# Mutating a minibinder against a bacterial CHRD domain-containing protein

The target was a bacterial CHRD domain-containing protein, possibly a single domain of it.

Target sequence: MLSARRLSSAISMVVAAGLVSTVTAWAEGPRRGHADLNGFGENPTLSSPAFGNLDVKISKDGGSLEYVLTYDGLPTSVLFAHIHLGRPAINGGVMVFLCTNSPAPPGPPVPPPCPQVGGTVSGVLTAADVIGPSTQGVSAGEFAEFIRALRASAAYGNVHTAAFPGGEIRGQVTFRDRHDDD

Starting binder sequence: MKKFTDEELYYIIPYLMIEFQNMPKKKRKKVAKALGGEEFYEIVEKYLFEDPNEGARELKELIKKLLE

Structure prediction before any mutation:
Amino acid sequence: MLSARRLSSAISMVVAAGLVSTVTAWAEGPRRGHADLNGFGENPTLSSPAFGNLDVKISKDGGSLEYVLTYDGLPTSVLFAHIHLGRPAINGGVMVFLCTNSPAPPGPPVPPPCPQVGGTVSGVLTAADVIGPSTQGVSAGEFAEFIRALRASAAYGNVHTAAFPGGEIRGQVTFRDRHDDD
Amino acid sequence: MKKFTDEELYYIIPYLMIEFQNMPKKKRKKVAKALGGEEFYEIVEKYLFEDPNEGARELKELIKKLLE
């Protein structure tokens, strides 16, 4: 019969090895994602003159994500932009803010303001930026789950306006196949 | 009394909906019905899962009515 001391030590070593392997596995995979945002990407579908692009880059250690959101042609005031948890043609909850023009913005961390006419906004997201949706299995602060959703093509970028406060332009984030030409 | 603009209300709605998206369904139904009855609960469900644009418009109108 193993002593409690030897069994406890063996369990600790297995847990430590499992945690290291899990972190390494999450750090591997495609790092660059892109979404084309337009009104035809909305659900229900919209006709909008506006368009946008969302580019994302996962850090090598998997602990942060850089983004660049560009858009133009939005006819009314820009309210905010998000990444949501949802497959194509499915509506889902907000995982992160990308920008907001709220006079009482969320945070900390406080999202940057959205360009009002059109333009570009960028930033860096970490676990502190993830706000849910826990009803869909992503709890606040769960950055690894946020990244897993993005890599599974289960997340979309979305820009919200005064005319379309539920979203005016939307697009699924998809990642490129890995290439040796990094 | 100063009335909220539509834009001001549309900034408020997502903060409320973020709280609801993080509630299990039984709790979300109970809390929403306590705040604004069956009508509010139905609009919350529409916003979250069906039609966020129509849901947001209906939430804005309901909030305006409650503030009168």

All structures and binding outcomes here were predicted by computer, and none was measured.

## Asn22 to Phe and Ala56 to Ile

Binder Asn22, in helix 1, hydrogen-bonded to the target backbone at Ile131 and Ser134, while Ala56, in helix 4, rested against target Pro165. With Phe and Ile in their places, the variant ranked far lower than the start, which remained the working design.

No reliable bound structure emerged. Lost hydrogen bonds or crowding could have been responsible, but the two mutations could not be judged separately.

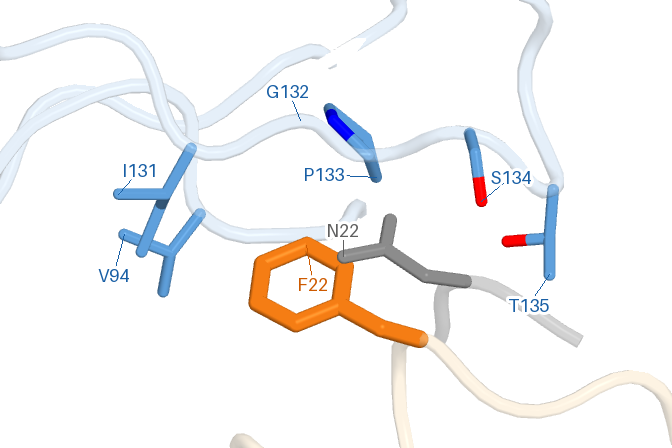
Asn22 to Phe, with the old side chain in gray, the new one in orange, and target Val94 and Ile131 through Thr135 in blue. Here and below, any dashes link polar atoms that lie close in one sampled model; only those that persist from model to model count as bonds in the text.

## Asn22 to Tyr and Met23 to Gln

The same hydrogen-bonding Asn22 became Tyr, and its loop neighbor Met23, which only grazed target Ser134 and Thr135, became Gln. Predicted affinity was much lower.

Tyr22 lay against target Ile131, Gly132 and Ser134 and still bonded to the Ile131 backbone, but its side chain no longer bonded to the Ser134 backbone. Binder Tyr15 also lost its hydrogen bond to target Ser102, and Ile18 its contact with target Phe97. The bulky ring may have shifted helix 1, though Gln23 could have contributed.

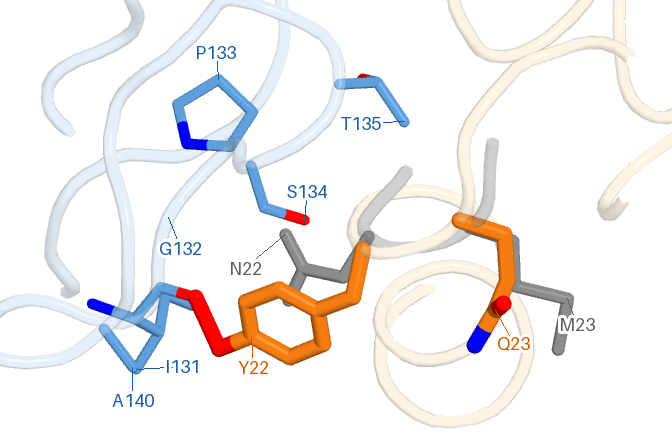
Asn22 to Tyr and Met23 to Gln, beside target Ile131 through Thr135 and Ala140.

## Asp51 to Ser and Asn53 to Tyr

Asp51, in a binder loop, touched target Pro44. Asn53, in helix 4, sat against target Phe164 and Gly166 and hydrogen-bonded to the backbone of Gly166 and Gly167. Changing them to Ser and Tyr gave a variant that ranked far lower.

Its placement on the target was too uncertain to read contacts from. Plausibly, Tyr was too long to reproduce the close backbone bonds of Asn.

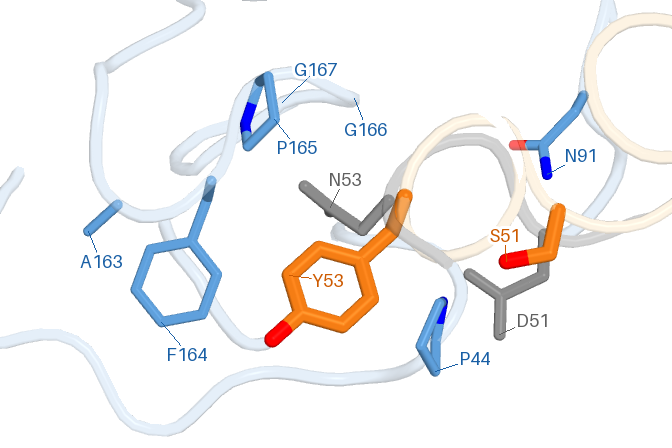
Asn53 to Tyr and Asp51 to Ser, with target Pro44, Asn91 and Ala163 through Gly167.

## Gln21 to Arg

Gln21, in binder helix 1, fitted against target Gly93 and Pro133. Its side chain hydrogen-bonded to the backbone of target Val94, and its own backbone bonded to target Thr135. With Arg here, predicted affinity was far lower.

The complex could not be modelled with confidence. Arg is longer and charged, and its side chain cannot accept a hydrogen bond, so it probably fitted poorly where a neutral amide had been.

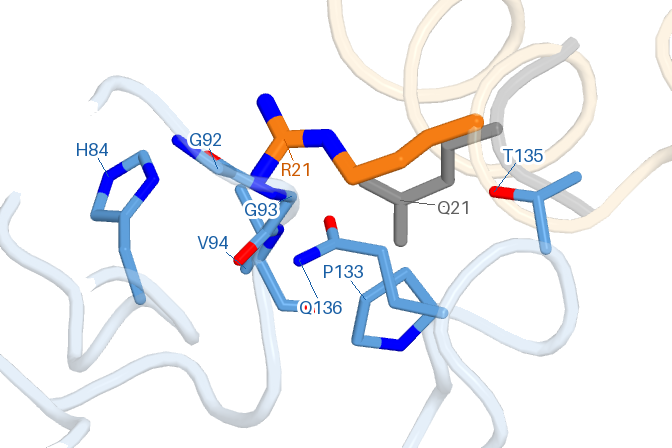
Gln21 to Arg, overlaid on the working design's pose near target Gly93, Val94, Pro133 and Thr135.

## Asn53 to Trp

This variant changed only binder Asn53, the partner of the target backbone at Gly166 and Gly167. It ranked much lower than the working design.

Trp53 packed against target Leu46 and Phe164 but made neither backbone bond. Glycine leaves its backbone accessible to a small polar side chain, and extra hydrophobic contact apparently could not replace that pairing.

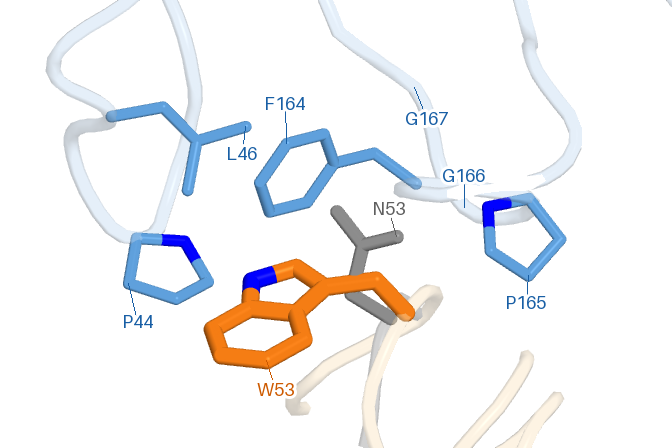
Asn53 to Trp, with target Pro44, Leu46 and Phe164 through Gly167.

## Leu48 to Phe

Leu48, in binder helix 3, made only glancing contact with target Asn91. Phe left the ranking essentially unchanged and was not carried forward.

The ring merely brushed target Asn91 and Gly92, likely too peripheral a contact to matter. Elsewhere, binder Tyr10 gained contact with target Leu79, and the backbone of binder Glu50 lost its hydrogen bond to target Asn91.

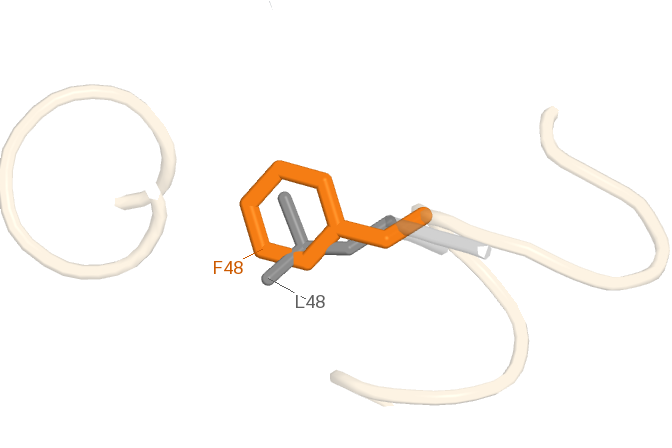
Leu48 to Phe, with no target residue near enough to be drawn.

## Leu48 to Ser and Asn53 to Val

Here the binder's peripheral Leu48 became Ser, and Asn53, bonded to the two target glycines, became Val. The result was a far lower predicted affinity.

Ser48 still skimmed target Asn91, while Val53 kept only the contact with target Phe164. Binder Glu7, Tyr15 and Glu50 also lost interactions. Since the compact Val, like the large Trp, lost the backbone bonds, hydrogen bonding seemed to matter at position 53 beyond size alone, although Ser48 may have added to the drop.

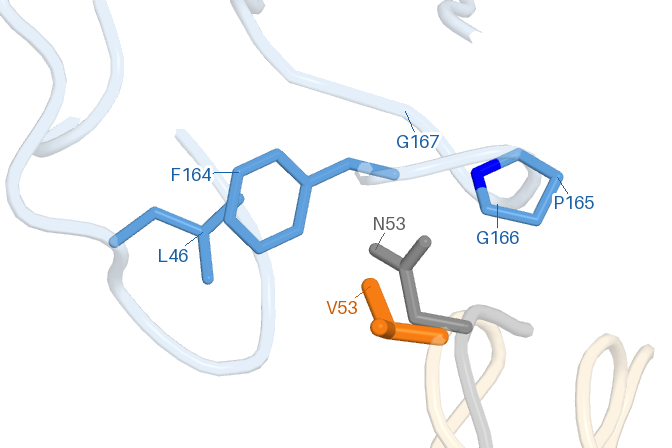
Asn53 to Val, next to target Leu46 and Phe164 through Gly167.

## Tyr11 to Glu and Gln21 to His

Tyr11, in binder helix 1, nestled among target Leu79, Phe80, Asn101, Ser102 and Pro103 and hydrogen-bonded to the Asn101 backbone. It became Glu, while Gln21, bonded to target Val94, became His. This pair ranked far lower.

No dependable binding arrangement was predicted. Glu put a charge where a ring had covered a partly hydrophobic surface, and His lacks the reach and flexibility of Gln, so either could have been the cause.

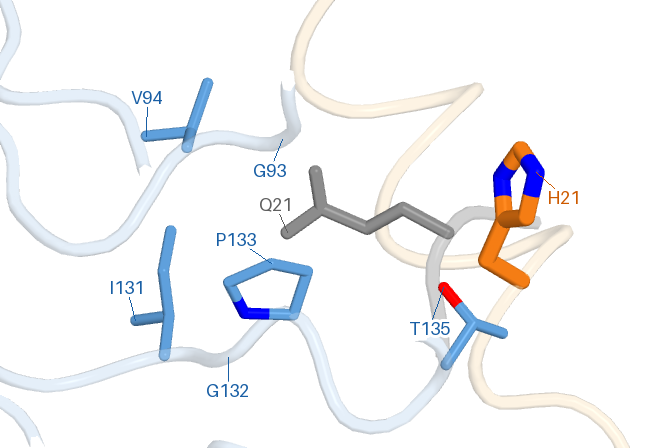
Gln21 to His, superimposed on the working design's pose beside target Gly93, Val94, Pro133 and Thr135.

## Tyr11 to Phe and Asp51 to Asn

Binder Tyr11, bonded to target Asn101, lost its hydroxyl, and Asp51, against target Pro44, lost its charge. The variant ranked higher, and both mutations entered the working design.

Phe11 kept all the packing of Tyr without the hydrogen bond, and Asn51 still touched target Pro44. Either change may have reduced the cost of stripping water from a polar group at the interface, but neither was tested alone.

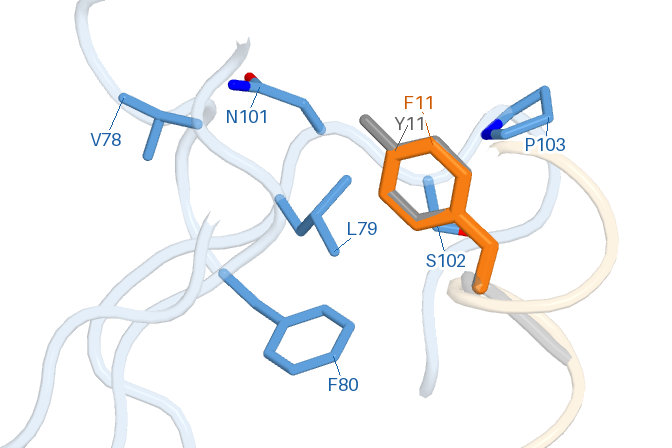
Tyr11 to Phe, among target Val78 through Phe80 and Asn101 through Pro103.

## Tyr15 to Phe

In binder helix 1, Tyr15 leaned on target Pro106 and hydrogen-bonded to target Ser102 and the Ala104 backbone. Predicted affinity was about the same with Phe, and the working design kept Tyr.

Phe15 retained only the Pro106 contact. The hydroxyl's bonds may have been worth little more than those it would otherwise make with water.

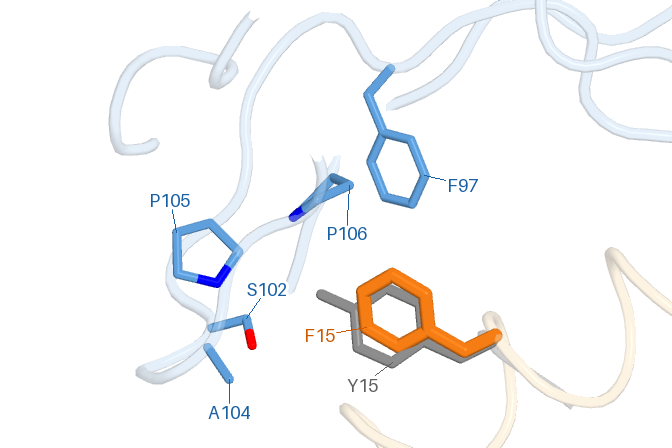
Tyr15 to Phe, with target Phe97, Ser102 and Ala104 through Pro106.

## Pro24 to Val and Pro52 to Thr

Pro24, in a binder loop, scarcely reached target Thr135, whereas Pro52, at the start of helix 4, pressed against target Asn91 and Gly166. With Val and Thr substituted, the variant ranked much lower.

Val24 had no consistent target contact, and Thr52 touched target Pro44 in place of its former partners. Proline restricts the backbone, so the loss may reflect added flexibility at either site as well as altered packing.

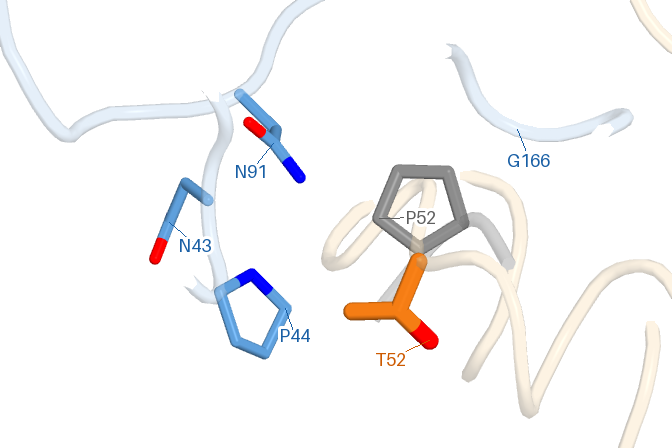
Pro52 to Thr, near target Asn43, Pro44, Asn91 and Gly166.

## Phe49 to Ser

Phe49, in binder helix 3, only brushed target Asn91. Replacing it with Ser lowered the predicted affinity.

The Ser49 backbone hydrogen-bonded to target Asn91 as the Glu50 backbone let go, and binder Tyr10 picked up target Leu79. These contacts did not explain the drop. The ring may have supported the binder's own fold.

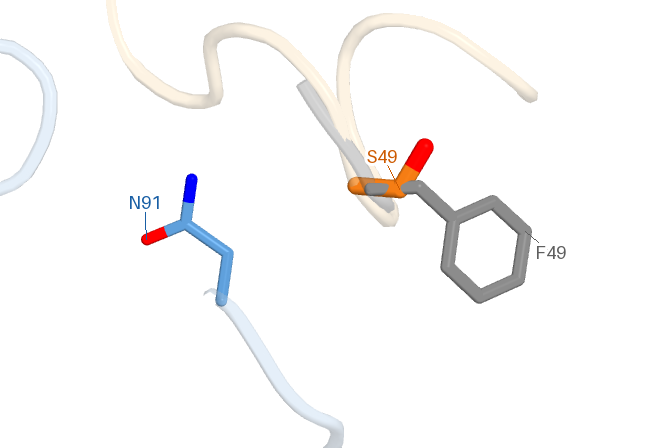
Phe49 to Ser, beside target Asn91.

## Ile18 to Thr and Asn51 to Lys

Ile18, in binder helix 1, covered the hydrophobic target residues Phe97 and Ile131, and binder Asn51 lay against target Pro44. The variant carrying Thr and Lys ranked far lower.

It could not be placed reliably on the target. The smaller, polar Thr probably suited that patch poorly, but the long, charged Lys could also have been responsible.

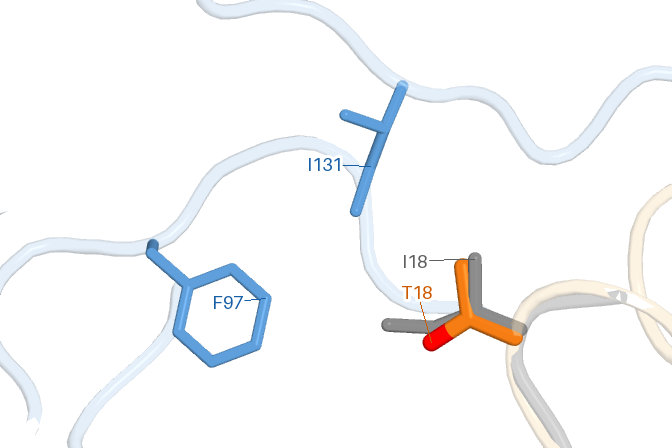
Ile18 to Thr, laid over the working design's pose with target Phe97 and Ile131.

## Asn22 to Met

Binder Asn22, bonded to the target backbone at Ile131 and Ser134, was now mutated alone. Predicted affinity came out much lower.

Met22 lay along target Gly132, Pro133 and Ser134 with no hydrogen bonds to them. Taken with the Phe and Tyr variants, this suggested that the target loop favored a short amide able to pair with its backbone.

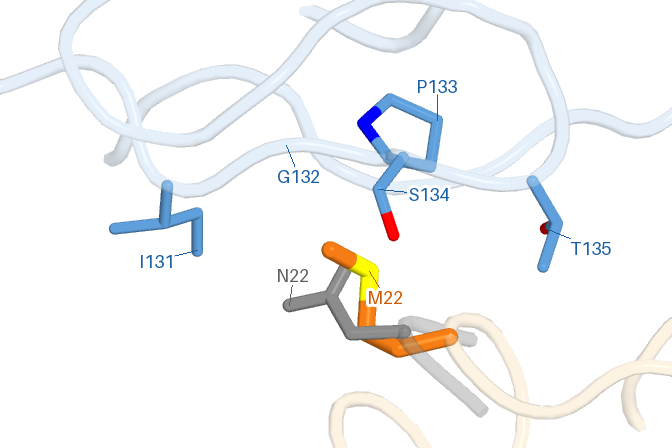
Asn22 to Met, alongside target Ile131 through Thr135.

## Pro14 to Asp

Pro14 sat within binder helix 1, against target Phe80. With Asp there, predicted affinity was higher, and the mutation joined Phe11 and Asn51 in the working design.

Asp14 kept the Phe80 contact and added a hydrogen bond to target His82. Along the helix, Glu7 gained a bond to target Ser77, Tyr10 reached target Leu79, and Ile18 reached target Val94. The binder's Glu50 backbone lost its bond to target Asn91. The carboxylate likely gave His82 a partner that Pro could not, and removing a proline may also have let the helix seat better.

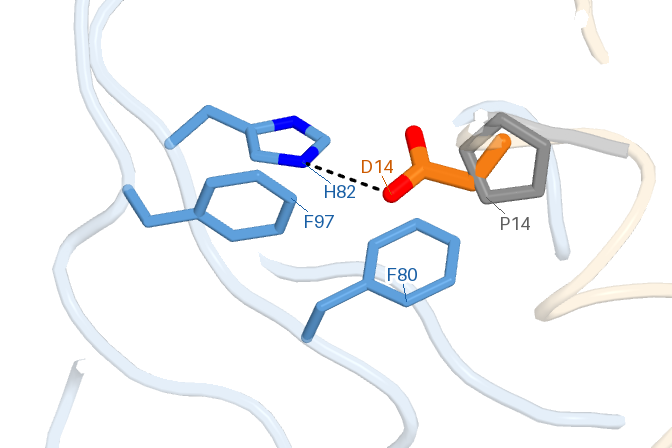
Pro14 to Asp, with target Phe80, His82 and Phe97.

## Glu7 to Arg and Tyr15 to Val

Glu7, in binder helix 1, hydrogen-bonded to target Ser77 and touched Leu79, while Tyr15 engaged target Ser102, Ala104 and Pro106. With Arg and Val, the variant ranked lower and was not kept.

Arg7 preserved both contacts and added a bond to the target Val78 backbone, but Val15 had no lasting target contact. Binder Asn22 and Glu50 gained interactions with target Ser134 and Asn91, respectively. Since Phe had been tolerated at position 15, losing the ring was a plausible cause, although the charge reversal at position 7 could not be excluded.

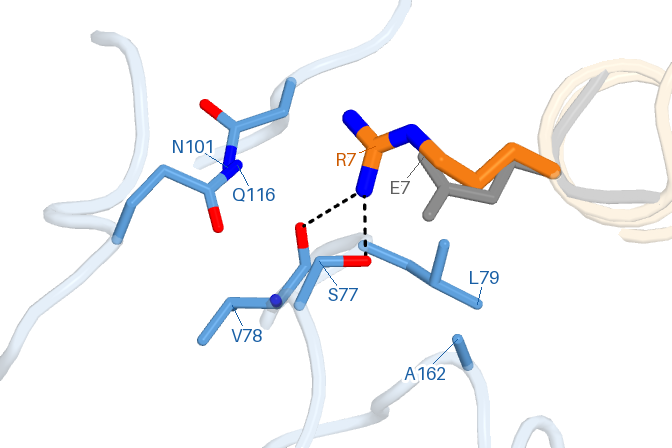
Glu7 to Arg, near target Ser77 through Leu79, Asn101, Gln116 and Ala162.

## The final design: Tyr11 to Phe, Pro14 to Asp and Asp51 to Asn

The best design overall carried these three mutations. It ranked far higher than the start, and its interface was predicted with confidence.

Final binder sequence: MKKFTDEELYFIIDYLMIEFQNMPKKKRKKVAKALGGEEFYEIVEKYLFENPNEGARELKELIKKLLE

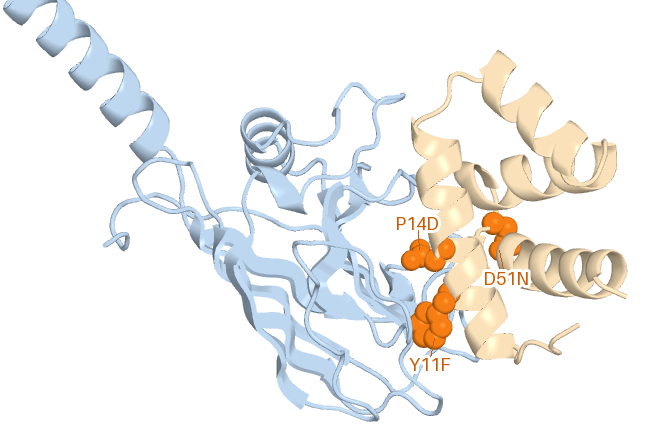
The final complex, with the target in pale blue, the binder in pale orange and the side chains that differ from the start as orange spheres.

## What this target wants from a binder

The predictions favored neutral amides facing the target's loop backbone: binder Gln21 at target Val94, Asn22 at target Ile131 and Ser134, and Asn53 at target Gly166 and Gly167. Every variant that replaced one ranked far lower, including a single mutation at each site.

Along binder helix 1, they favored a ring at position 11 against target Leu79 and Phe80, another at 15 against target Pro106, and Asp at 14 beside target His82. Neither ring appeared to need a hydroxyl. The best design also had hydrophobic Ile18 over target Phe97 and Ile131, neutral Asn51 on target Pro44, and Pro52 on target Asn91 and Gly166, though those positions were changed only in double mutants.

The changes to avoid, by these predictions, were trading the backbone-bonding amides for bulky, hydrophobic or charged side chains, and shrinking binder Phe49 to Ser, which lowered predicted affinity even though the ring hardly met the target.